The target is a DUF2513 domain-containing protein from Bacillaceae.

Target sequence: MKLNHDCVRALLLVVEDDTSGGYLFLRHLKAAPSLSAYSDDEILYTASKLREAGFVHAKPVRGSNKIMDMVISEITWEGHEFLDNIRDHKVWKATKEATSKVASTSITIVADVAKSYISKKLGLS

Starting nanobody, numbered sequentially along the chain: EVQLVESGGGLVQTGDSLRLSCAASGSIAGASMMAWFRQAPGKQRELVARVRSNGITYYADFAKVRFTISRDTAKQTVYLQMSSLRPEDTAVYYCAVLIAGRSYWGQGTQVTVSS

In silico complex, binder last:
Amino acid sequence: MKLNHDCVRALLLVVEDDTSGGYLFLRHLKAAPSLSAYSDDEILYTASKLREAGFVHAKPVRGSNKIMDMVISEITWEGHEFLDNIRDHKVWKATKEATSKVASTSITIVADVAKSYISKKLGLS
Amino acid sequence: EVQLVESGGGLVQTGDSLRLSCAASGSIAGASMMAWFRQAPGKQRELVARVRSNGITYYADFAKVRFTISRDTAKQTVYLQMSSLRPEDTAVYYCAVLIAGRSYWGQGTQVTVSS
């Protein structure tokens, strides 16, 4: 399955916006309007890639050699760094445009591109 | 440019309390998050506690009962109140702030807890 970067951004925003203080399961993620267009498999895949990148703390729930759920507890420091950069729609659009020029783009590369764009716009280097 | 300076570390006994302070020399008004991390010899740096700009806090499991993060926005200072200290709390403690996706780190302050 190919990583959908818009699903990545939407998922992080949903997790950030949750004020319940509890764990987020697939059923909670699916209920968010911004995630309603994505399939269960795409949401679970996206959550697993965010976990692998170290951007969320989450535990997979497995059954029949398949991830059946992803229990998300919070966004990590690195996840918040990434989210801070991509929250702005102009930065996000520019990041997607820059990363669309490569064959396959991991979350880590997307994060690096967003950070570079922000640095240039702020004159930081 | 933001510079962070930690203070309040030192040598204490098991069971003691200690308050760490982190003073910023630049504006942190736009910080989305502030945190304390620690690094013991030979271990990876780990989160102790963080506070978001809206006041929501998060604590590592070892810190939930014994440590409290707080901030004084008027003084541009972040605090870590540590109680019931144990030898395993011995580490260099680092302050961090997050501004527009950039992390700023202090130099660290040593905390040593003897038995």
């Amino acid at each position: 399955m190919k990583l959908n970067h818009d699903c990545v951004r939407a998922l992080l925003l949903v997790v950030e916006d949750d004020t319940s203080g509890g764990y987020l399961f697939l059923r909670h993620l699916k209920a968010a309007p911004s995630l309603s267009a994505y399939s269960d498999d795409e949401i679970l895949y996206t959550a697993s890639k965010l976990r692998e990148a170290g951007f969320v703390h989450a535990k997979p729930v497995r059954g029949s050699n398949k991830i059946m759920d992803m229990v998300i507890s919070e966004i990590t420091w690195e996840g918040h760094e990434f989210l801070d950069n991509i929250r702005d729609h102009k930065v996000w659009k520019a990041t997607k445009e820059a990363t669309s020029k490569v064959a396959s783009t991991s979350i880590t590369i997307v994060a690096d591109v967003a950070k570079s764009y922000i640095s240039k716009k702020l004159g930081l280097s | 440019e933001v510079q962070l300076v930690e203070s309040g570390g030192g040598l204490v006994q098991t069971g003691d309390s200690l308050r760490l302070s982190c003073a910023a020399s630049g504006s942190i008004a736009g910080a989305s998050m502030m945190a304390w991390f620690r690094q013991a010899p030979g271990k990876q740096r780990e989160l102790v506690a963080r506070v978001r700009s809206n006041g929501i806090t998060y604590y590592a499991d070892f810190a939930k009962v014994r440590f409290t993060i707080s901030r004084d926005t008027a003084k541009q200072t972040v605090y870590l109140q540590m109680s019931s200290l144990r030898p395993e709390d011995t580490a260099v403690y680092y302050c961090a702030v997050l501004i527009a996706g950039r992390s700023y780190w202090g130099q660290g302050t040593q905390v040593t807890v003897s038995s």

All structures and binding outcomes here are computed predictions, and none comes from an assay.

The first variant combines p.Met33Gln and p.Tyr58Arg. In the binder's CDR1, Met33 rests against target Trp77 and His80, while Tyr58 in CDR2 lies against target Glu74. Predicted binding is essentially unchanged, so the starting design remains the incumbent, the base for the next variant. Both new residues keep these contacts, and Gln33 adds a hydrogen bond to His80 without evident net benefit.

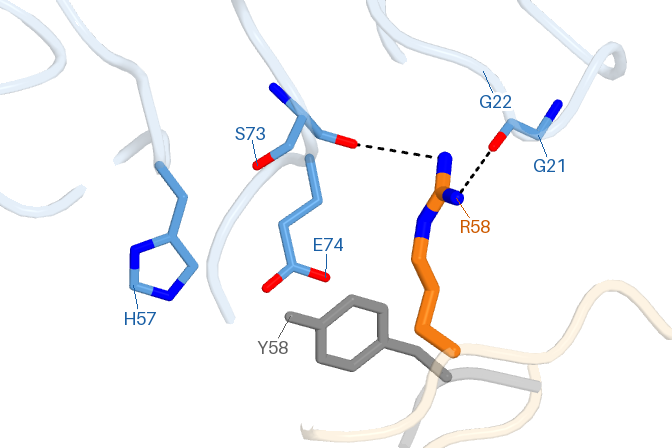
p.Tyr58Arg near target Ser73 and Glu74, with the old side chain gray, the new one orange and target residues blue. The close-ups each come from a single predicted structure, whose polar contacts are dashed; the text follows the consensus of the predictions, so the two can differ.

Next, p.Ser32Tyr replaces a CDR1 serine that hydrogen-bonds to target Asp84. Predicted binding improves, and this variant becomes the incumbent. Tyr32 contacts target Glu16, His80 and Asp84, hydrogen-bonding to the first two, and the backbone of binder Ala100 gains a bond to Asp84. Tyrosine probably helps by combining a broad ring with a far-reaching hydroxyl.

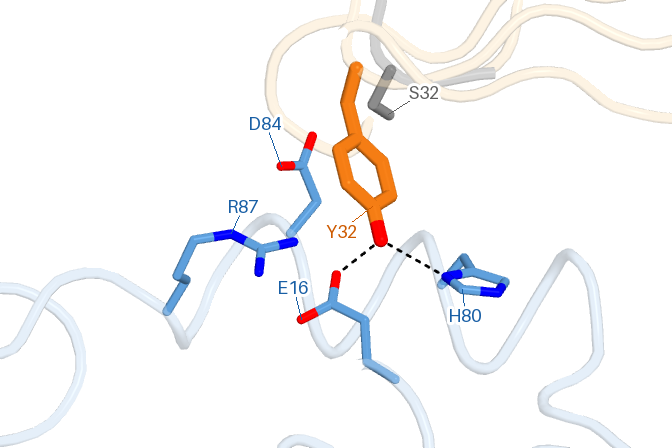
p.Ser32Tyr with target Glu16, His80, Asp84 and Arg87.

In CDR3, p.Val97Trp accompanies p.Leu98Ile. Val97 only grazes target Trp77, whereas Leu98 sits against target Trp77, His80 and Glu81. The modelled interaction gets stronger, and both substitutions are kept. Trp97 remains peripheral, but Ile98 also reaches target Asp84. Binder Gly101 and Ser103 gain backbone hydrogen bonds to target Asn85 and Glu81 respectively, and binder Trp105 meets Trp77, although the Ala100 bond disappears. Together, the substitutions may seat the loop better.

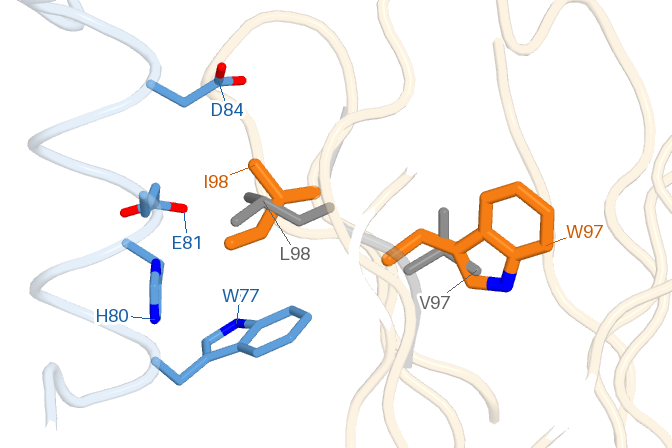
p.Val97Trp and p.Leu98Ile with target Trp77, His80, Glu81 and Asp84.

The substitution p.Arg52Tyr alters a CDR2 arginine that forms a salt bridge with target Glu16 and hydrogen-bonds to its backbone. This variant comes out far behind in the prediction. Tyr52 touches target His80 instead, which apparently cannot replace the charge pairing.

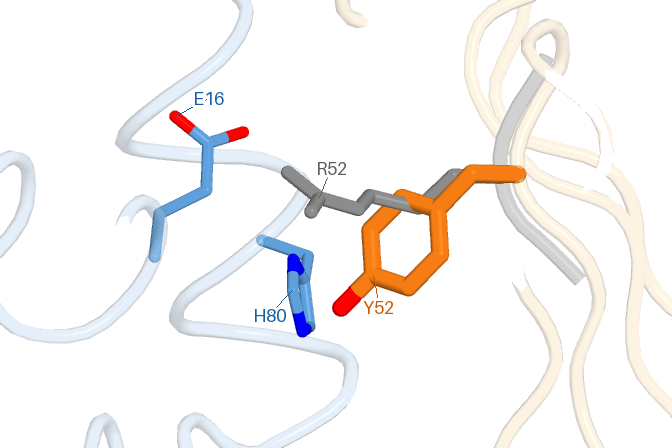
p.Arg52Tyr with target Glu16 and His80.

Another variant pairs p.Met33Tyr with p.Arg50Tyr. Met33 contacts target Trp77 and His80, and Arg50 in CDR2 makes a salt bridge with target Glu74 and a hydrogen bond to His80. Predicted binding is greatly reduced. No reliable binding arrangement emerges, so crowding by the two rings is only a guess.

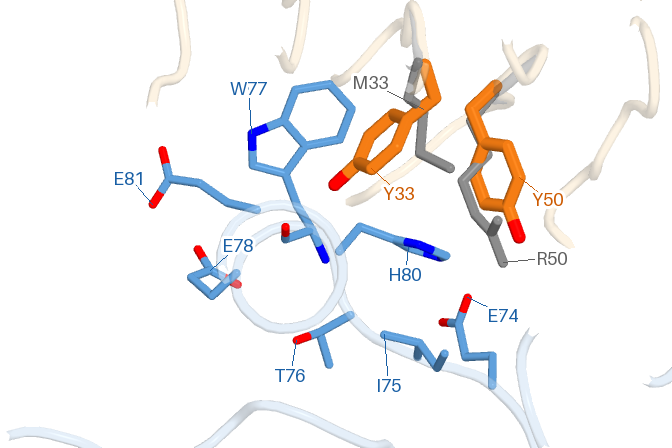
p.Met33Tyr and p.Arg50Tyr overlaid on the incumbent's pose, near target Glu74, Trp77 and His80.

With p.Ala35Ser, a hydroxyl is added to a CDR1 alanine lying against target Trp77. The modelled interaction gets weaker, and the incumbent stands. Ser35 keeps the contact, but a polar group may be costly to bury beside the indole ring.

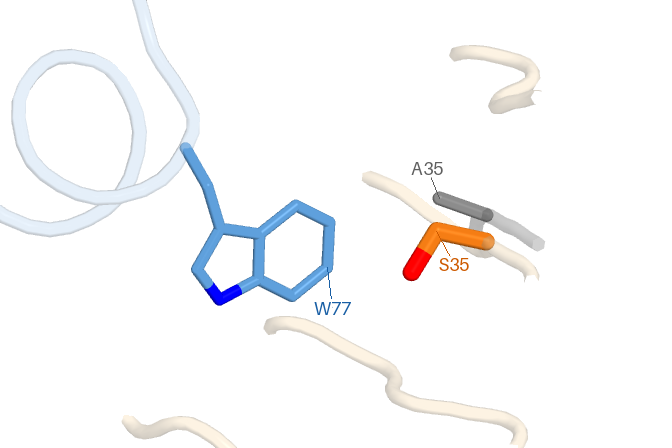
p.Ala35Ser beside target Trp77.

The next pair is p.Tyr32Val and p.Tyr58Asn. Tyr32 hydrogen-bonds to target Glu16 and His80, and Tyr58 leans on target Glu74. Predicted binding falls sharply. Val32 touches only target Asp84, Asn58 has no lasting partner, and binder Arg102 loses contact with target Leu124. Both replacements seem too short to do the tyrosines' work, though their effects cannot be separated.

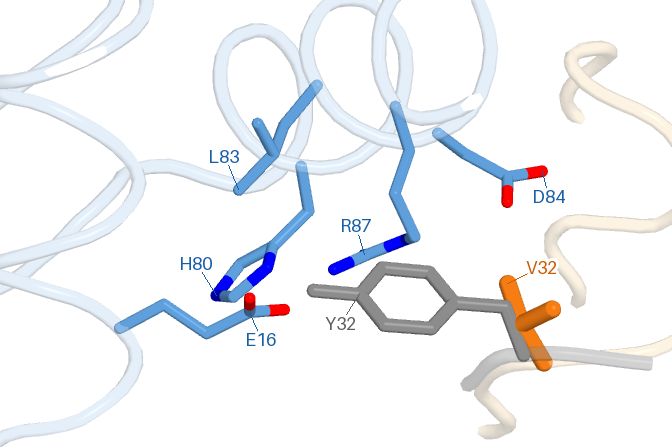
p.Tyr32Val with target Glu16, His80 and Asp84.

Combining p.Tyr32Phe with p.Arg50Pro changes the same tyrosine along with the arginine that engages target Glu74 and His80. The variant finishes far behind in the prediction. Phe32 still lies against target His80 and Asp84 but lacks the hydrogen bonds, and Pro50 makes no stable contact. Binder Arg102 gains a hydrogen bond to target Ser119. The lost polar interactions probably outweigh it, and proline may also distort the backbone.

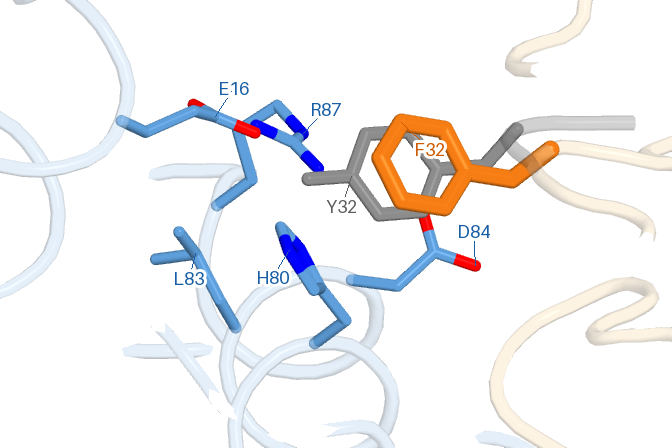
p.Tyr32Phe with target Glu16, His80 and Asp84.

A triple variant carries p.Tyr32Met, p.Arg50Gly and p.Gly101Leu. Between them, Tyr32 and Arg50 bond to target Glu16, Glu74 and His80, while the backbone of Gly101 in CDR3 hydrogen-bonds to target Asp84 and Asn85. The modelled interaction is much weaker. The binder cannot be placed with confidence, perhaps because several polar anchors are disturbed at once.

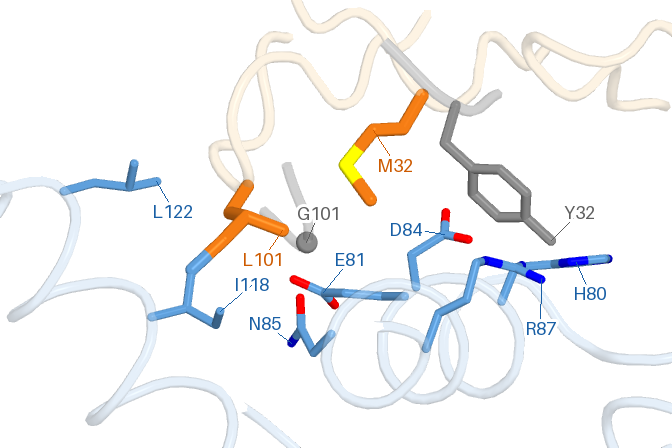
p.Tyr32Met and p.Gly101Leu with target His80, Asp84 and Asn85.

Next come p.Ser53Arg in CDR2 and p.Ala100Val and p.Arg102Ile in CDR3. Ser53 has no regular partner, Ala100 skims target Asp84, Asn85, Ile118 and Leu122, and Arg102 rests on target Leu124. The variant comes out ahead in the prediction, and all three are carried forward. Val100 now presses against Leu122, Ile102 contacts target Lys115, Ile118 and Leu124, and binder Tyr58 gains a hydrogen bond to target Glu74. Better coverage of a largely hydrophobic patch is the likely reason. Arg53 sits near the similarly charged target Arg87 and may be merely tolerated.

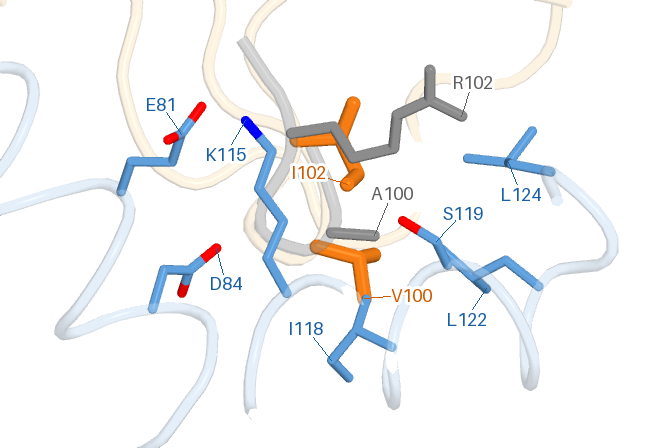
p.Ala100Val and p.Arg102Ile with target Lys115, Ile118, Leu122 and Leu124.

The substitutions p.Ala35Gly and p.Tyr58Trp change the alanine beside target Trp77 and the tyrosine bonded to target Glu74. Predicted binding is improved, giving a new incumbent. Gly35 hardly reaches Trp77, and Trp58 lies against Glu74 without the hydrogen bond. Binder Arg50 trades its salt bridge for a hydrogen bond to the backbone of target Ile75 and contact with Trp77, which binder Trp105 leaves. This repacking may help, but the contacts alone do not clearly explain the gain.

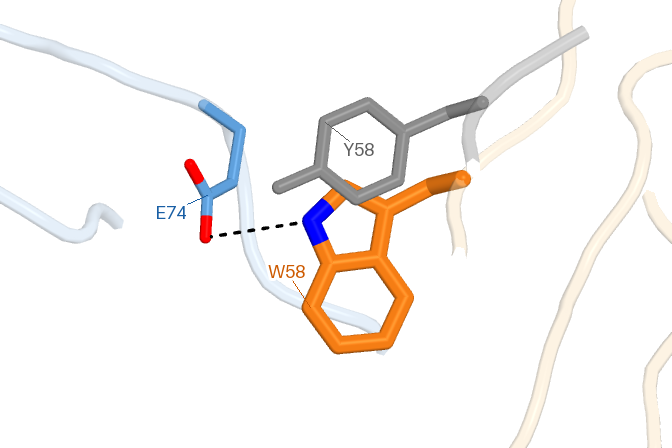
p.Tyr58Trp beside target Glu74.

The following variant joins p.Arg50Ser to p.Ser103Met. Arg50 engages target Ile75 and Trp77, and Ser103 in CDR3 hydrogen-bonds to target Trp77 and Glu81. The modelled interaction weakens greatly. The binder adopts a different pose, with Ser50 lacking a steady partner and Met103 against target Ala98, Thr99, Val102, Ile109 and Val113. The shift suggests that the lost bonds help hold the original placement.

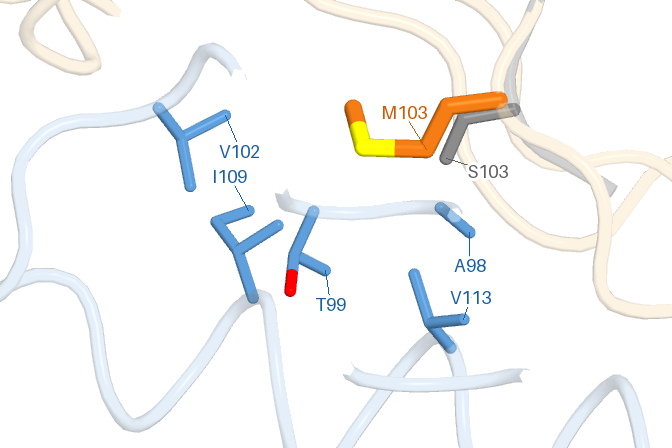
p.Ser103Met near target Ala98, Val102 and Ile109, with the incumbent overlaid on the variant's pose.

Another combination is p.Tyr32Trp, p.Ile56Val and p.Ser103Gly. Tyr32 bonds to target Glu16 and His80, Ile56 in CDR2 touches target Thr19, and Ser103 bonds to target Trp77 and Glu81. Predicted binding drops steeply. The complex is too uncertain for new contacts to be read, but removing two hydrogen-bonding hydroxyls is a plausible cause.

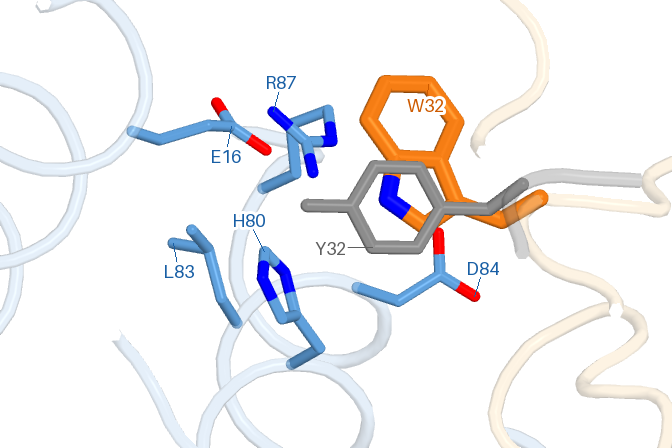
p.Tyr32Trp with target Glu16, His80, Asp84 and Arg87.

With p.Met33Thr, p.Ala96Met and p.Val100Tyr, three nonpolar contacts change. Met33 meets target Trp77 and His80, Ala96 in CDR3 also adjoins Trp77, and Val100 meets target Leu122. The prediction puts this variant far behind the incumbent. It yields no dependable pose, possibly because the larger residues at 96 and 100 lack room.

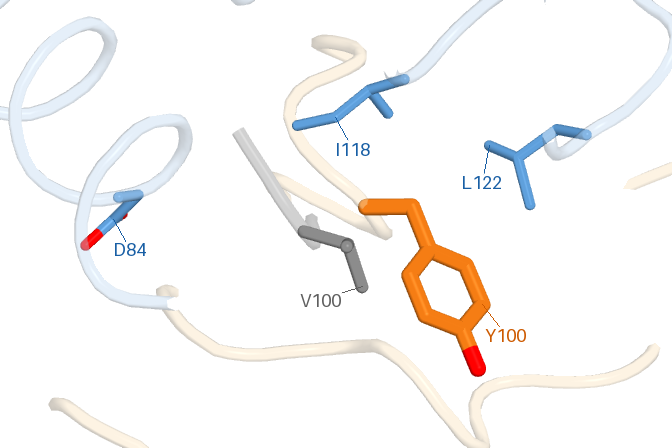
p.Val100Tyr with target Asp84, Ile118 and Leu122.

Within CDR3, p.Ile99Thr is paired with p.Gly101Ser. Ile99 only brushes target Asp84, while the Gly101 backbone bonds to target Asp84 and Asn85. Predicted binding is much reduced, and the binder's position is uncertain. Glycine may permit a loop shape that other residues resist, although the loss of Ile99 could also matter.

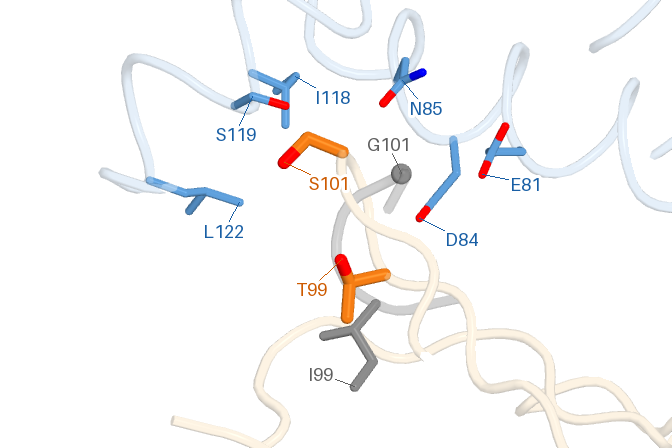
p.Ile99Thr and p.Gly101Ser overlaid on the incumbent's pose, near target Asp84 and Asn85.

Further along that loop, p.Ser103Ile accompanies p.Tyr104Trp. Ser103 bonds to target Trp77 and Glu81, and Tyr104 makes glancing contact with target Leu124. The modelled interaction becomes far weaker, with no trustworthy pose. Like methionine and glycine, isoleucine lacks the serine hydroxyl, which suggests a shared cause, though position 103 is never changed alone.

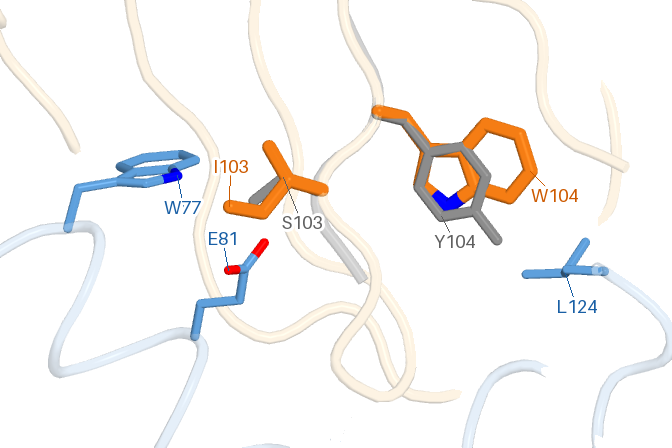
p.Ser103Ile and p.Tyr104Trp overlaid on the incumbent's pose, near target Trp77, Glu81 and Leu124.

The best design overall carries p.Ser32Tyr, p.Ala35Gly, p.Ser53Arg, p.Tyr58Trp, p.Val97Trp, p.Leu98Ile, p.Ala100Val and p.Arg102Ile. Its predicted binding is far better than that of the starting nanobody, and its interface is modelled with confidence.

Final sequence: EVQLVESGGGLVQTGDSLRLSCAASGSIAGAYMMGWFRQAPGKQRELVARVRRNGITWYADFAKVRFTISRDTAKQTVYLQMSSLRPEDTAVYYCAWIIVGISYWGQGTQVTVSS

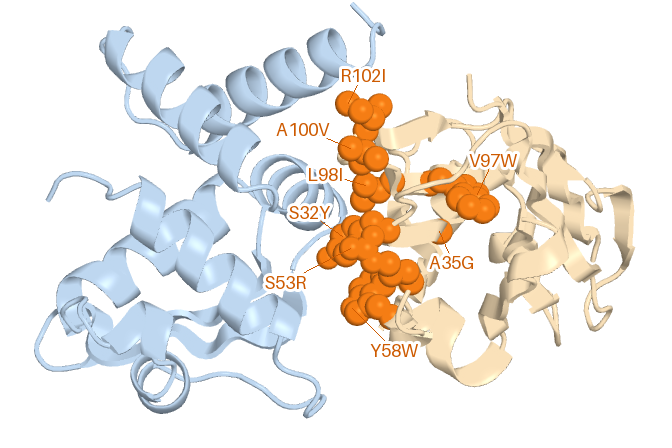
The final complex, with the target pale blue, the binder pale orange and side chains that differ from the start as orange spheres.

Against this target, the predictions favor a binder that covers the helical surface around target Trp77 and His80 with nonpolar side chains, here Met33, Phe37, Ala96 and Ile98. They also favor branched aliphatic residues at binder positions 100 and 102, facing target Ile118, Leu122 and Leu124, and tryptophan at binder position 58 in combination with glycine at 35.

Around this core, the preferred binder has specific polar anchors. Tyr32 bonds to target Glu16 and His80, and Arg52 pairs with Glu16, each supported by a single-substitution variant. Evidence from combined substitutions points to Arg50 for target Ile75 and Trp77, Gly101 for target Asp84 and Asn85, and Ser103 for target Trp77 and Glu81. The predictions argue against serine at binder position 35 and against replacing these anchors, even with larger side chains that offer more surface.